# Minibinder design against an actinomycete carrier domain

The target is a carrier domain-containing protein from Actinomycetes, and the sequence used may represent just one of its domains.

Target sequence: MTHPDPAPRPELVALVRQAWAEVLDTDEDAVPLETGFFEAGGNSMLLVLLGDVLGDTAGTPLDPVELFQHSTVRAQAGLLAEVEQGAQPHA

Its largely helical site combines hydrophobic side chains with acidic and polar ones. The starting design was a 70-residue minibinder that met it with three helices.

Starting sequence: SSSSSWKETLALLRKNKKAQVRFARRTIADLKKSKNDPEVVRRLISHLRSQIRKILAEAGDEEEEEEEEQ

A model of the two together, with the target as the first chain:
Amino acid sequence: MTHPDPAPRPELVALVRQAWAEVLDTDEDAVPLETGFFEAGGNSMLLVLLGDVLGDTAGTPLDPVELFQHSTVRAQAGLLAEVEQGAQPHA
Amino acid sequence: SSSSSWKETLALLRKNKKAQVRFARRTIADLKKSKNDPEVVRRLISHLRSQIRKILAEAGDEEEEEEEEQ
Repeated sequence: MTHPDPAPRPELVALVRQAWAEVLDTDEDAVPLETGFFEAGGNSMLLVLLGDVLGDTAGTPLDPVELFQHSTVRAQAGLLAEVEQGAQPHA
Repeated sequence: SSSSSWKETLALLRKNKKAQVRFARRTIADLKKSKNDPEVVRRLISHLRSQIRKILAEAGDEEEEEEEEQ
């Protein structure tokens, strides 16, 4: 099998990574992709602000509750990818 | 004029512990009104309350120092 799980597009990962860099006051290249936001130096207050930053930079409002449940850059890029694809529940 | 409000908020929070407490308390009030999963909301509120307590404890500790007298 040569069909791995779909990864979010590099552009979406970069947008999330940039938002983390703003909130954590660090270089984008220093933002980890697979480390949780709190482990990377964030806190619950900054997590809420991250939702505002993503809404502004990605053009897609994200609820901080969703970001709390999906705490890595890659997982949050996955949330953006679902919104772009217009994911629908299956009957 | 058309500055993003989150940039102003972030700058204030980095400078001011009292602003951090006010922001966290406002966020808790907003989360109580949200249409999200109540269990997840409660956990996020718990994290925010824990952060408020840490900030206030640090502020109280800093104000308890006494000066020596002659």

Binder helix 1 lay against target E22, L49 and D56, helix 2 against M45 and V48, and helix 3 against S44, V65 and F68. All structures and binding effects here were computed, not measured in a laboratory. Each trial mutated the best binder so far, called the template.

## 1. D30R

D30R in the binder was expected to leave affinity for the target intact. On helix 2, the aspartate had made no stable contact, and the arginine only grazed target V48. Reversing a charge at this margin apparently mattered little, and the template was kept.

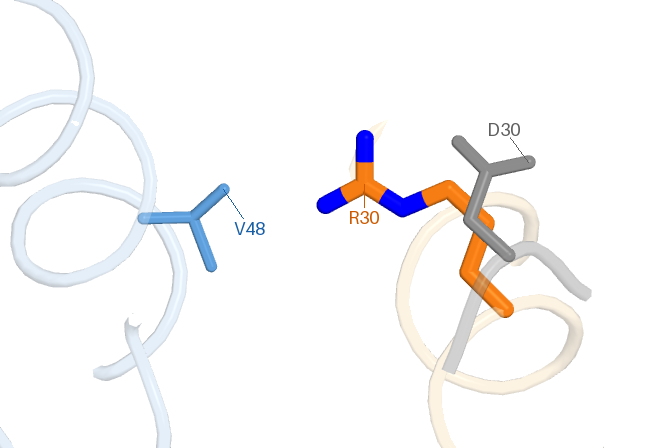
D30R beside target V48, with the old side chain gray, the new one orange and target residues blue, as in all close-ups. Dashes in these pictures mark polar contacts in a single prediction; the text counts only contacts that most of the models share.

## 2. L48D

L48D was expected to weaken binding sharply. The helix 3 leucine had packed against target S44, and the variant could not be placed reliably. A carboxylate is costly to shield from water and probably suited this packing position poorly.

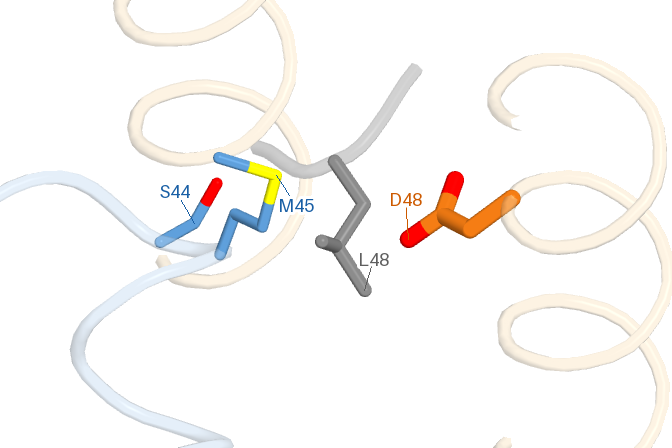
L48D near target S44 and M45, with the variant laid onto the earlier pose.

## 3. L44G

On a quick computed pass, L44G seemed to hurt binding badly. This helix 3 leucine had rested on target V65 and F68, and no dependable complex emerged without it. Glycine likely left that hydrophobic patch uncovered and may also have loosened the helix.

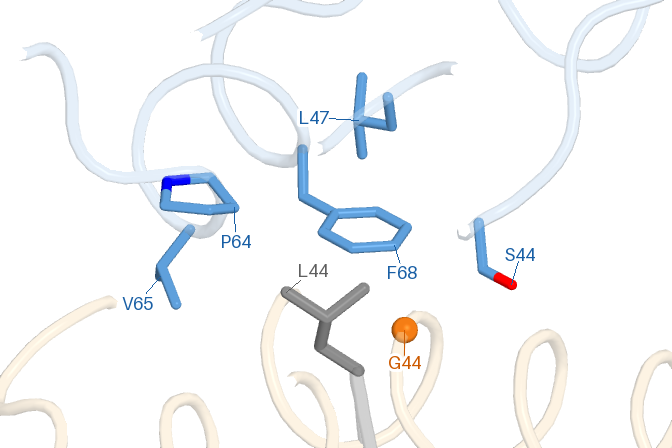
L44G among target S44, L47, P64, V65 and F68.

## 4. Q20Y, R43Q, L44R, Q51M

Together, Q20Y, R43Q, L44R and Q51M were expected to lower affinity greatly. Binder Q20 had touched target M45, R43 and L44 had covered F68, and Q51 had hydrogen-bonded to N43, S44 and the M45 backbone. The variant's placement was uncertain. A charge replacing L44 was a plausible cause, though it was not isolated.

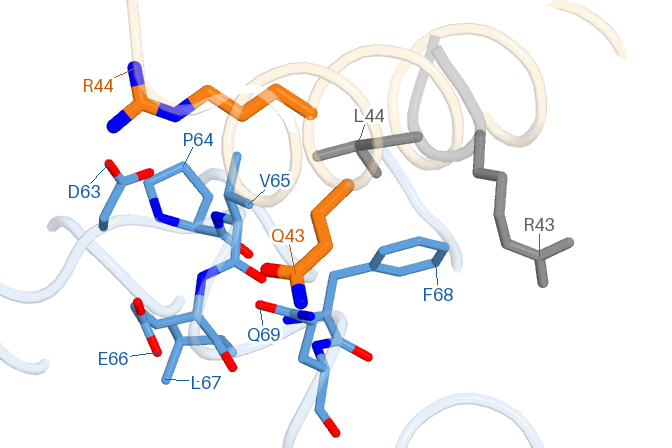
L44R and R43Q near target V65 and F68, with the variant laid onto the earlier pose.

## 5. S50D

S50D was expected to leave binding as it was. Neither residue at this helix 3 position made lasting contact with the target, so the added charge presumably had little to act on. The mutation was not kept.

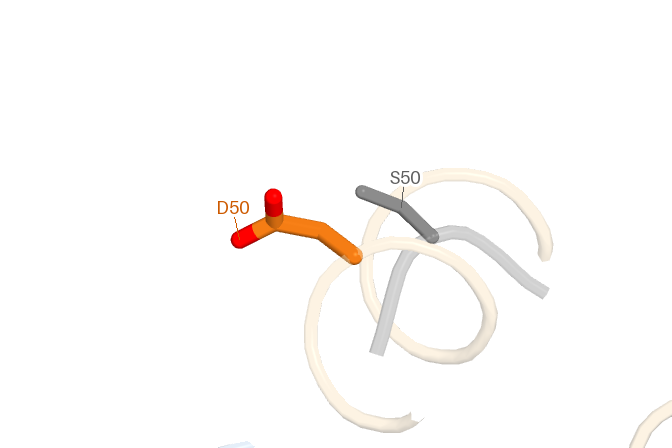
S50D, with no target residue close enough to draw.

## 6. S4I, L10W, L13I, N36Y

A quick pass on S4I, L10W, L13I and N36Y predicted much weaker binding. Binder S4 had been free of the target, L10 and L13 had packed on target L49, and loop residue N36 had hydrogen-bonded to D63. No reliable pose was found. Bulkier or differently branched side chains may have spoiled the fit, but no single mutation could be blamed.

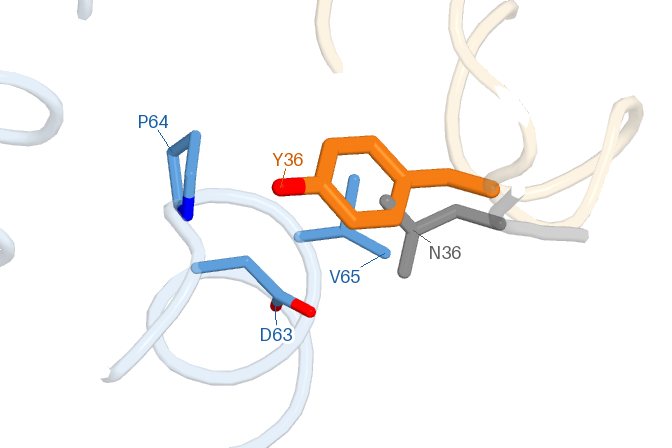
N36Y near target D63, P64 and V65.

## 7. A24M

A24M in the binder was expected to raise affinity for the target. The helix 2 alanine had made no steady contact, whereas methionine reached target M45. Its long, flexible, nonpolar side chain probably buried more of that residue, outweighing the packing lost between binder L10 and target L49. This variant became the template.

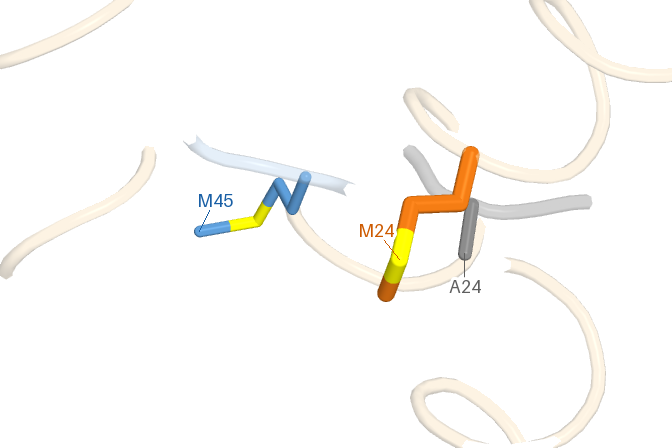
A24M beside target M45.

## 8. L10Y, F23D, V40L, V41Y

Combined, L10Y, F23D, V40L and V41Y were expected to weaken binding severely. Binder F23 had covered target M45, V48 and L49, and V40 had met V65, F68 and Q69, while L10 and V41 made only glancing contacts. The variant had no trustworthy pose. Aspartate facing a hydrophobic patch was one likely problem, and crowding by the larger residues another.

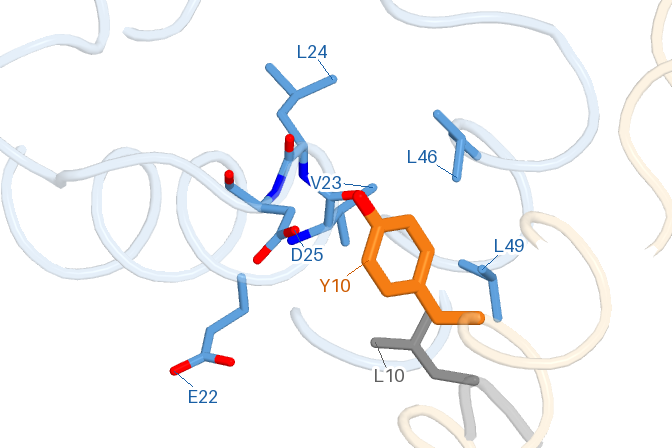
L10Y near target E22, V23, L46 and L49.

## 9. L10M, Q20E, L31W, N36R

In a quick pass, L10M, Q20E, L31W and N36R seemed to hurt predicted binding greatly. Binder L10 and L31 had only brushed the target, while Q20 had packed on target M45 and N36 had hydrogen-bonded to D63. Charge beside M45 or bulk at position 31 might have been responsible, but without a credible complex the cause stayed open.

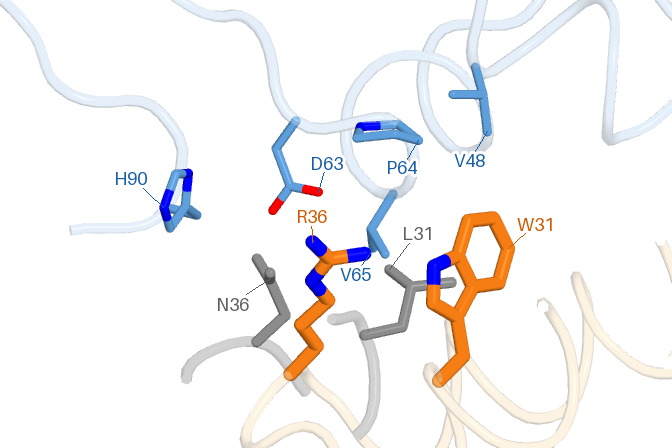
N36R and L31W near target V48, D63, P64 and V65.

## 10. F23Y, N36R, V40A, Q51D

F23Y, N36R, V40A and Q51D together were expected to raise affinity. Binder Y23 still covered target M45 and V48, though no longer L49. R36 turned the hydrogen bond with target D63 into a salt bridge, and the smaller A40 gave up V65 and F68 but kept Q69.

Binder Q51 had only packed against target N43 in this template, whereas D51 hydrogen-bonded to the side chain and backbone of S44. Binder H47 also gained target F38. Better polar pairing may have helped, although no mutation was tested alone. All four were carried forward.

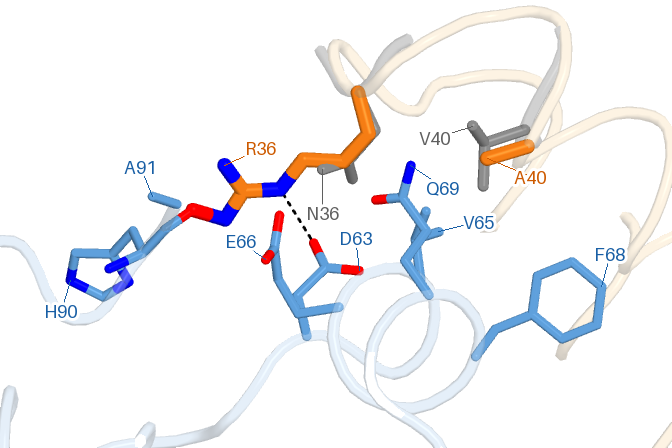
N36R and V40A near target D63, V65, E66, F68 and Q69.

## 11. K7R, D30R, S46G, E65W

As a set, K7R, D30R, S46G and E65W were expected to improve binding. None of the original residues had held a target contact. R7 now grazed target E22 and R30 grazed V48, while G46 and W65 stayed clear. Binder R14 gained a hydrogen bond to the target V23 backbone. These small changes did not readily explain the gain, and D30R alone had been neutral earlier. The variant became the template.

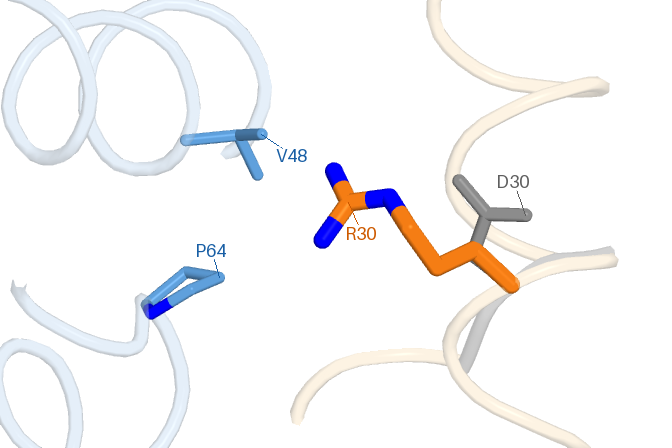
D30R near target V48 and P64.

## 12. L13I, Q20I, R30Y, A40E

A quick pass on L13I, Q20I, R30Y and A40E pointed to far weaker predicted binding. Binder residue 13 shifted from target M45 to L49, and Y30 reached P64, while I20 and E40 kept their predecessors' partners. Binder Y23 also left M45 for L49, and T9 lost L49. Poorer coverage of M45 may have contributed.

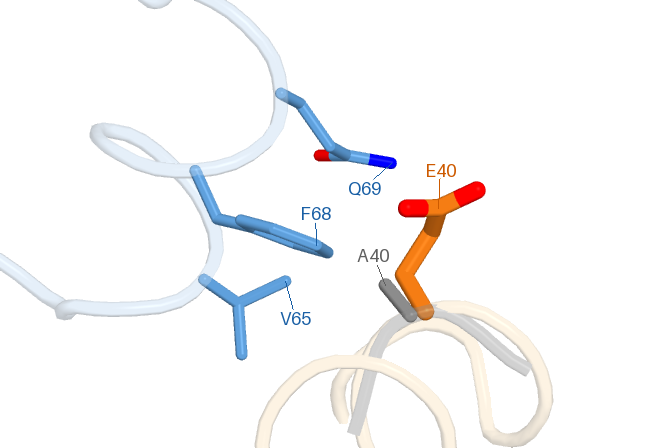
A40E near target V65, F68 and Q69.

## 13. W6H

W6H in the binder was expected to lower affinity for the target substantially. The helix 1 tryptophan had packed on target E22, V53 and D56 and hydrogen-bonded to D56. Histidine kept the V53 and D56 packing but lost E22 and the hydrogen bond. Its smaller ring apparently could not span this surface as the indole had.

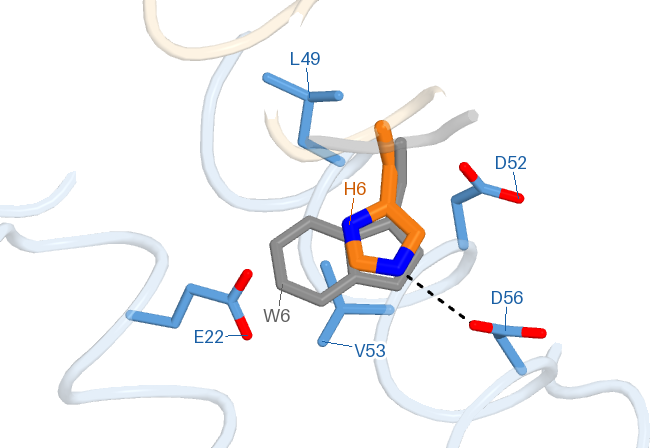
W6H among target E22, L49, D52, V53 and D56.

## 14. R43E

R43E was expected to leave binding about the same. Both side chains at this helix 3 position packed on target F68, suggesting that their carbon stems mattered more than their charge. The template kept arginine.

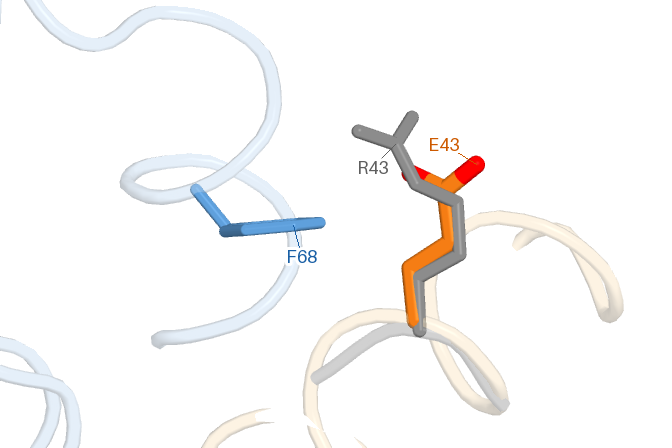
R43E beside target F68.

## 15. L31K, S34A, R43K, D51G

On a quick computed pass, L31K, S34A, R43K and D51G seemed to hurt binding. Binder K31 gained a salt bridge to target D63, but R36 lost its packing on D63 and V65. A34 lost a faint V65 contact, and K43 stayed on F68. Glycine at 51 removed the hydrogen bonds to target S44, a plausible cost that the new charge pairing did not appear to repay.

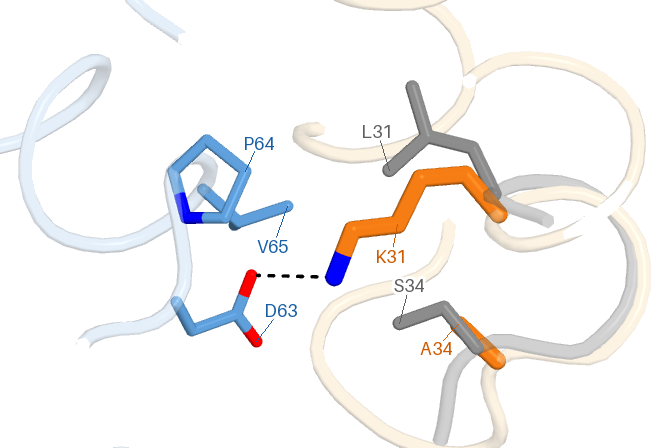
L31K and S34A near target D63, P64 and V65.

## 16. Y23F, M24I, D37A, L44V

Together, Y23F, M24I, D37A and L44V were expected to lower affinity markedly. Binder F23 regained target L49, and I24 still touched M45. However, A37 lost the aspartate's hydrogen bond to Q69, and the shorter V44 no longer reached P64. Binder A40 and V41 also lost contact, and W6 lost its hydrogen bond to D56. A looser fit around the start of helix 3 was one possible explanation.

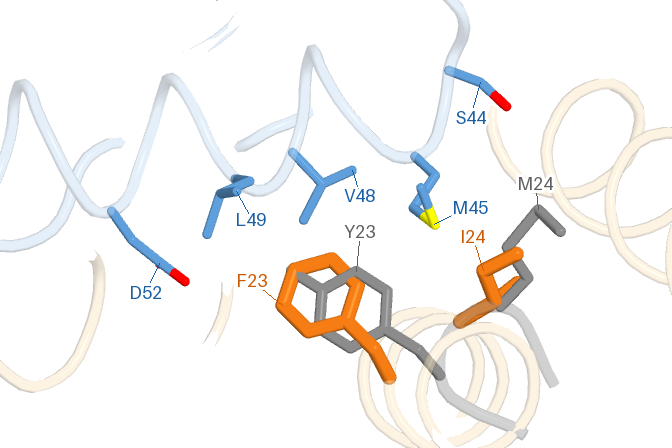
Y23F and M24I near target M45, V48 and L49.

## 17. R36M

R36M was expected to leave binding essentially unchanged. The loop arginine had packed on target D63, V65 and E66 and formed salt bridges with both acids. Methionine kept the packing without the charge, implying that a long side chain was enough here. It was not adopted.

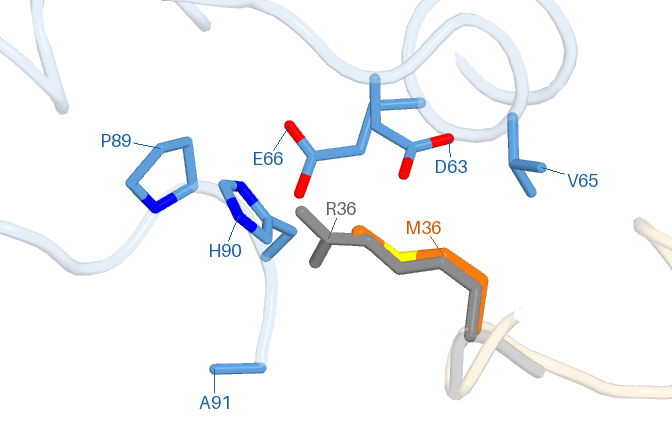
R36M near target D63, V65 and E66.

## 18. S3A, Q20L, Y23I, R30Y

A quick pass on S3A, Q20L, Y23I and R30Y predicted a large loss of binding. Binder L20 stayed on target M45, and Y30 gained D63 and P64, but I23 lost M45 and scarcely reached V48. Helix 1 also rearranged its contacts, with A3 and W6 leaving target D56 and T9 leaving L49. Losing the aromatic ring at 23 may have unsettled the fit, though this was not isolated.

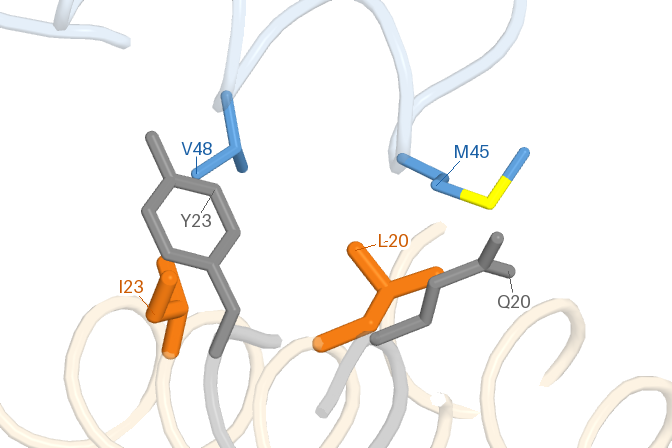
Y23I and Q20L near target M45 and V48, with the old binder laid onto the new pose.

## 19. S3H, T9I, R14L, R36M

S3H, T9I, R14L and R36M in the binder were expected to lower affinity. I9 and M36 preserved the earlier packing, while H3 lost a faint touch on target D56 and W6 lost its hydrogen bond there. L14 could not replace arginine's hydrogen bonds to the target E22 and V23 backbone, and it also lost D25. Since R36M alone had been neutral, the other mutations were the likelier cause, perhaps especially R14L.

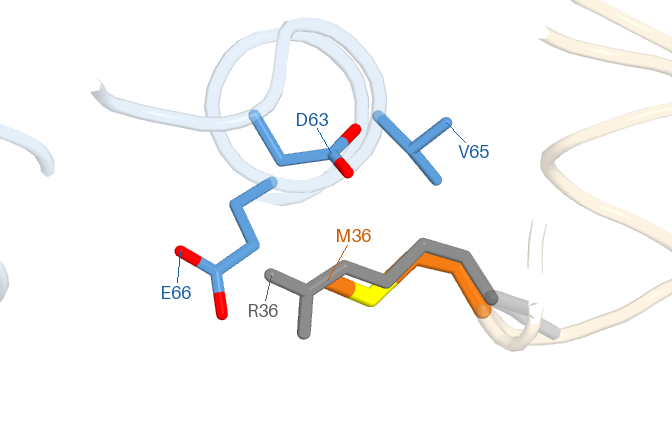
R36M beside target D63, V65 and E66.

## The final design

The best design came from trial 11 and carried K7R, F23Y, A24M, D30R, N36R, V40A, S46G, Q51D and E65W. It was predicted to bind far better than the start, with a confidently modelled interface.

Final sequence: SSSSSWRETLALLRKNKKAQVRYMRRTIARLKKSKRDPEAVRRLIGHLRSDIRKILAEAGDEEEWEEEEQ

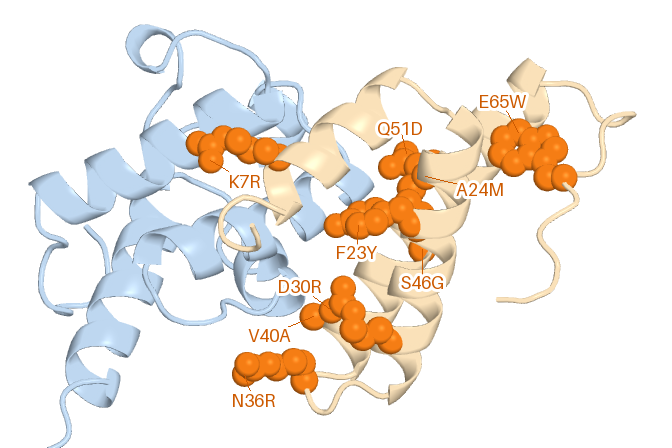
The final complex, with the target pale blue, the binder pale orange and side chains that differ from the start shown as orange spheres.

## What this target wants from a binder

The predictions favored tryptophan at binder position 6, spanning target E22, V53 and D56, and methionine at 24, against target M45. They also favored leucines at binder 44, on target P64, V65 and F68, and at binder 48, against target S44. Each of these preferences rested on a single-mutation comparison.

Combined mutations gave softer support for an aromatic ring at binder 23 over target M45 and V48, and for hydrogen-bonding side chains: R14 to the target E22 and V23 backbone, D37 to Q69, and D51 to S44. Long side chains served at binder 36 and 43 without needing a positive charge, and 30 and 50 tolerated changes of charge.

The predictions argued against shrinking binder W6 or L44 and against putting charge on the main hydrophobic contacts. New contacts at the rim did not rescue variants that gave up established packing or hydrogen bonds.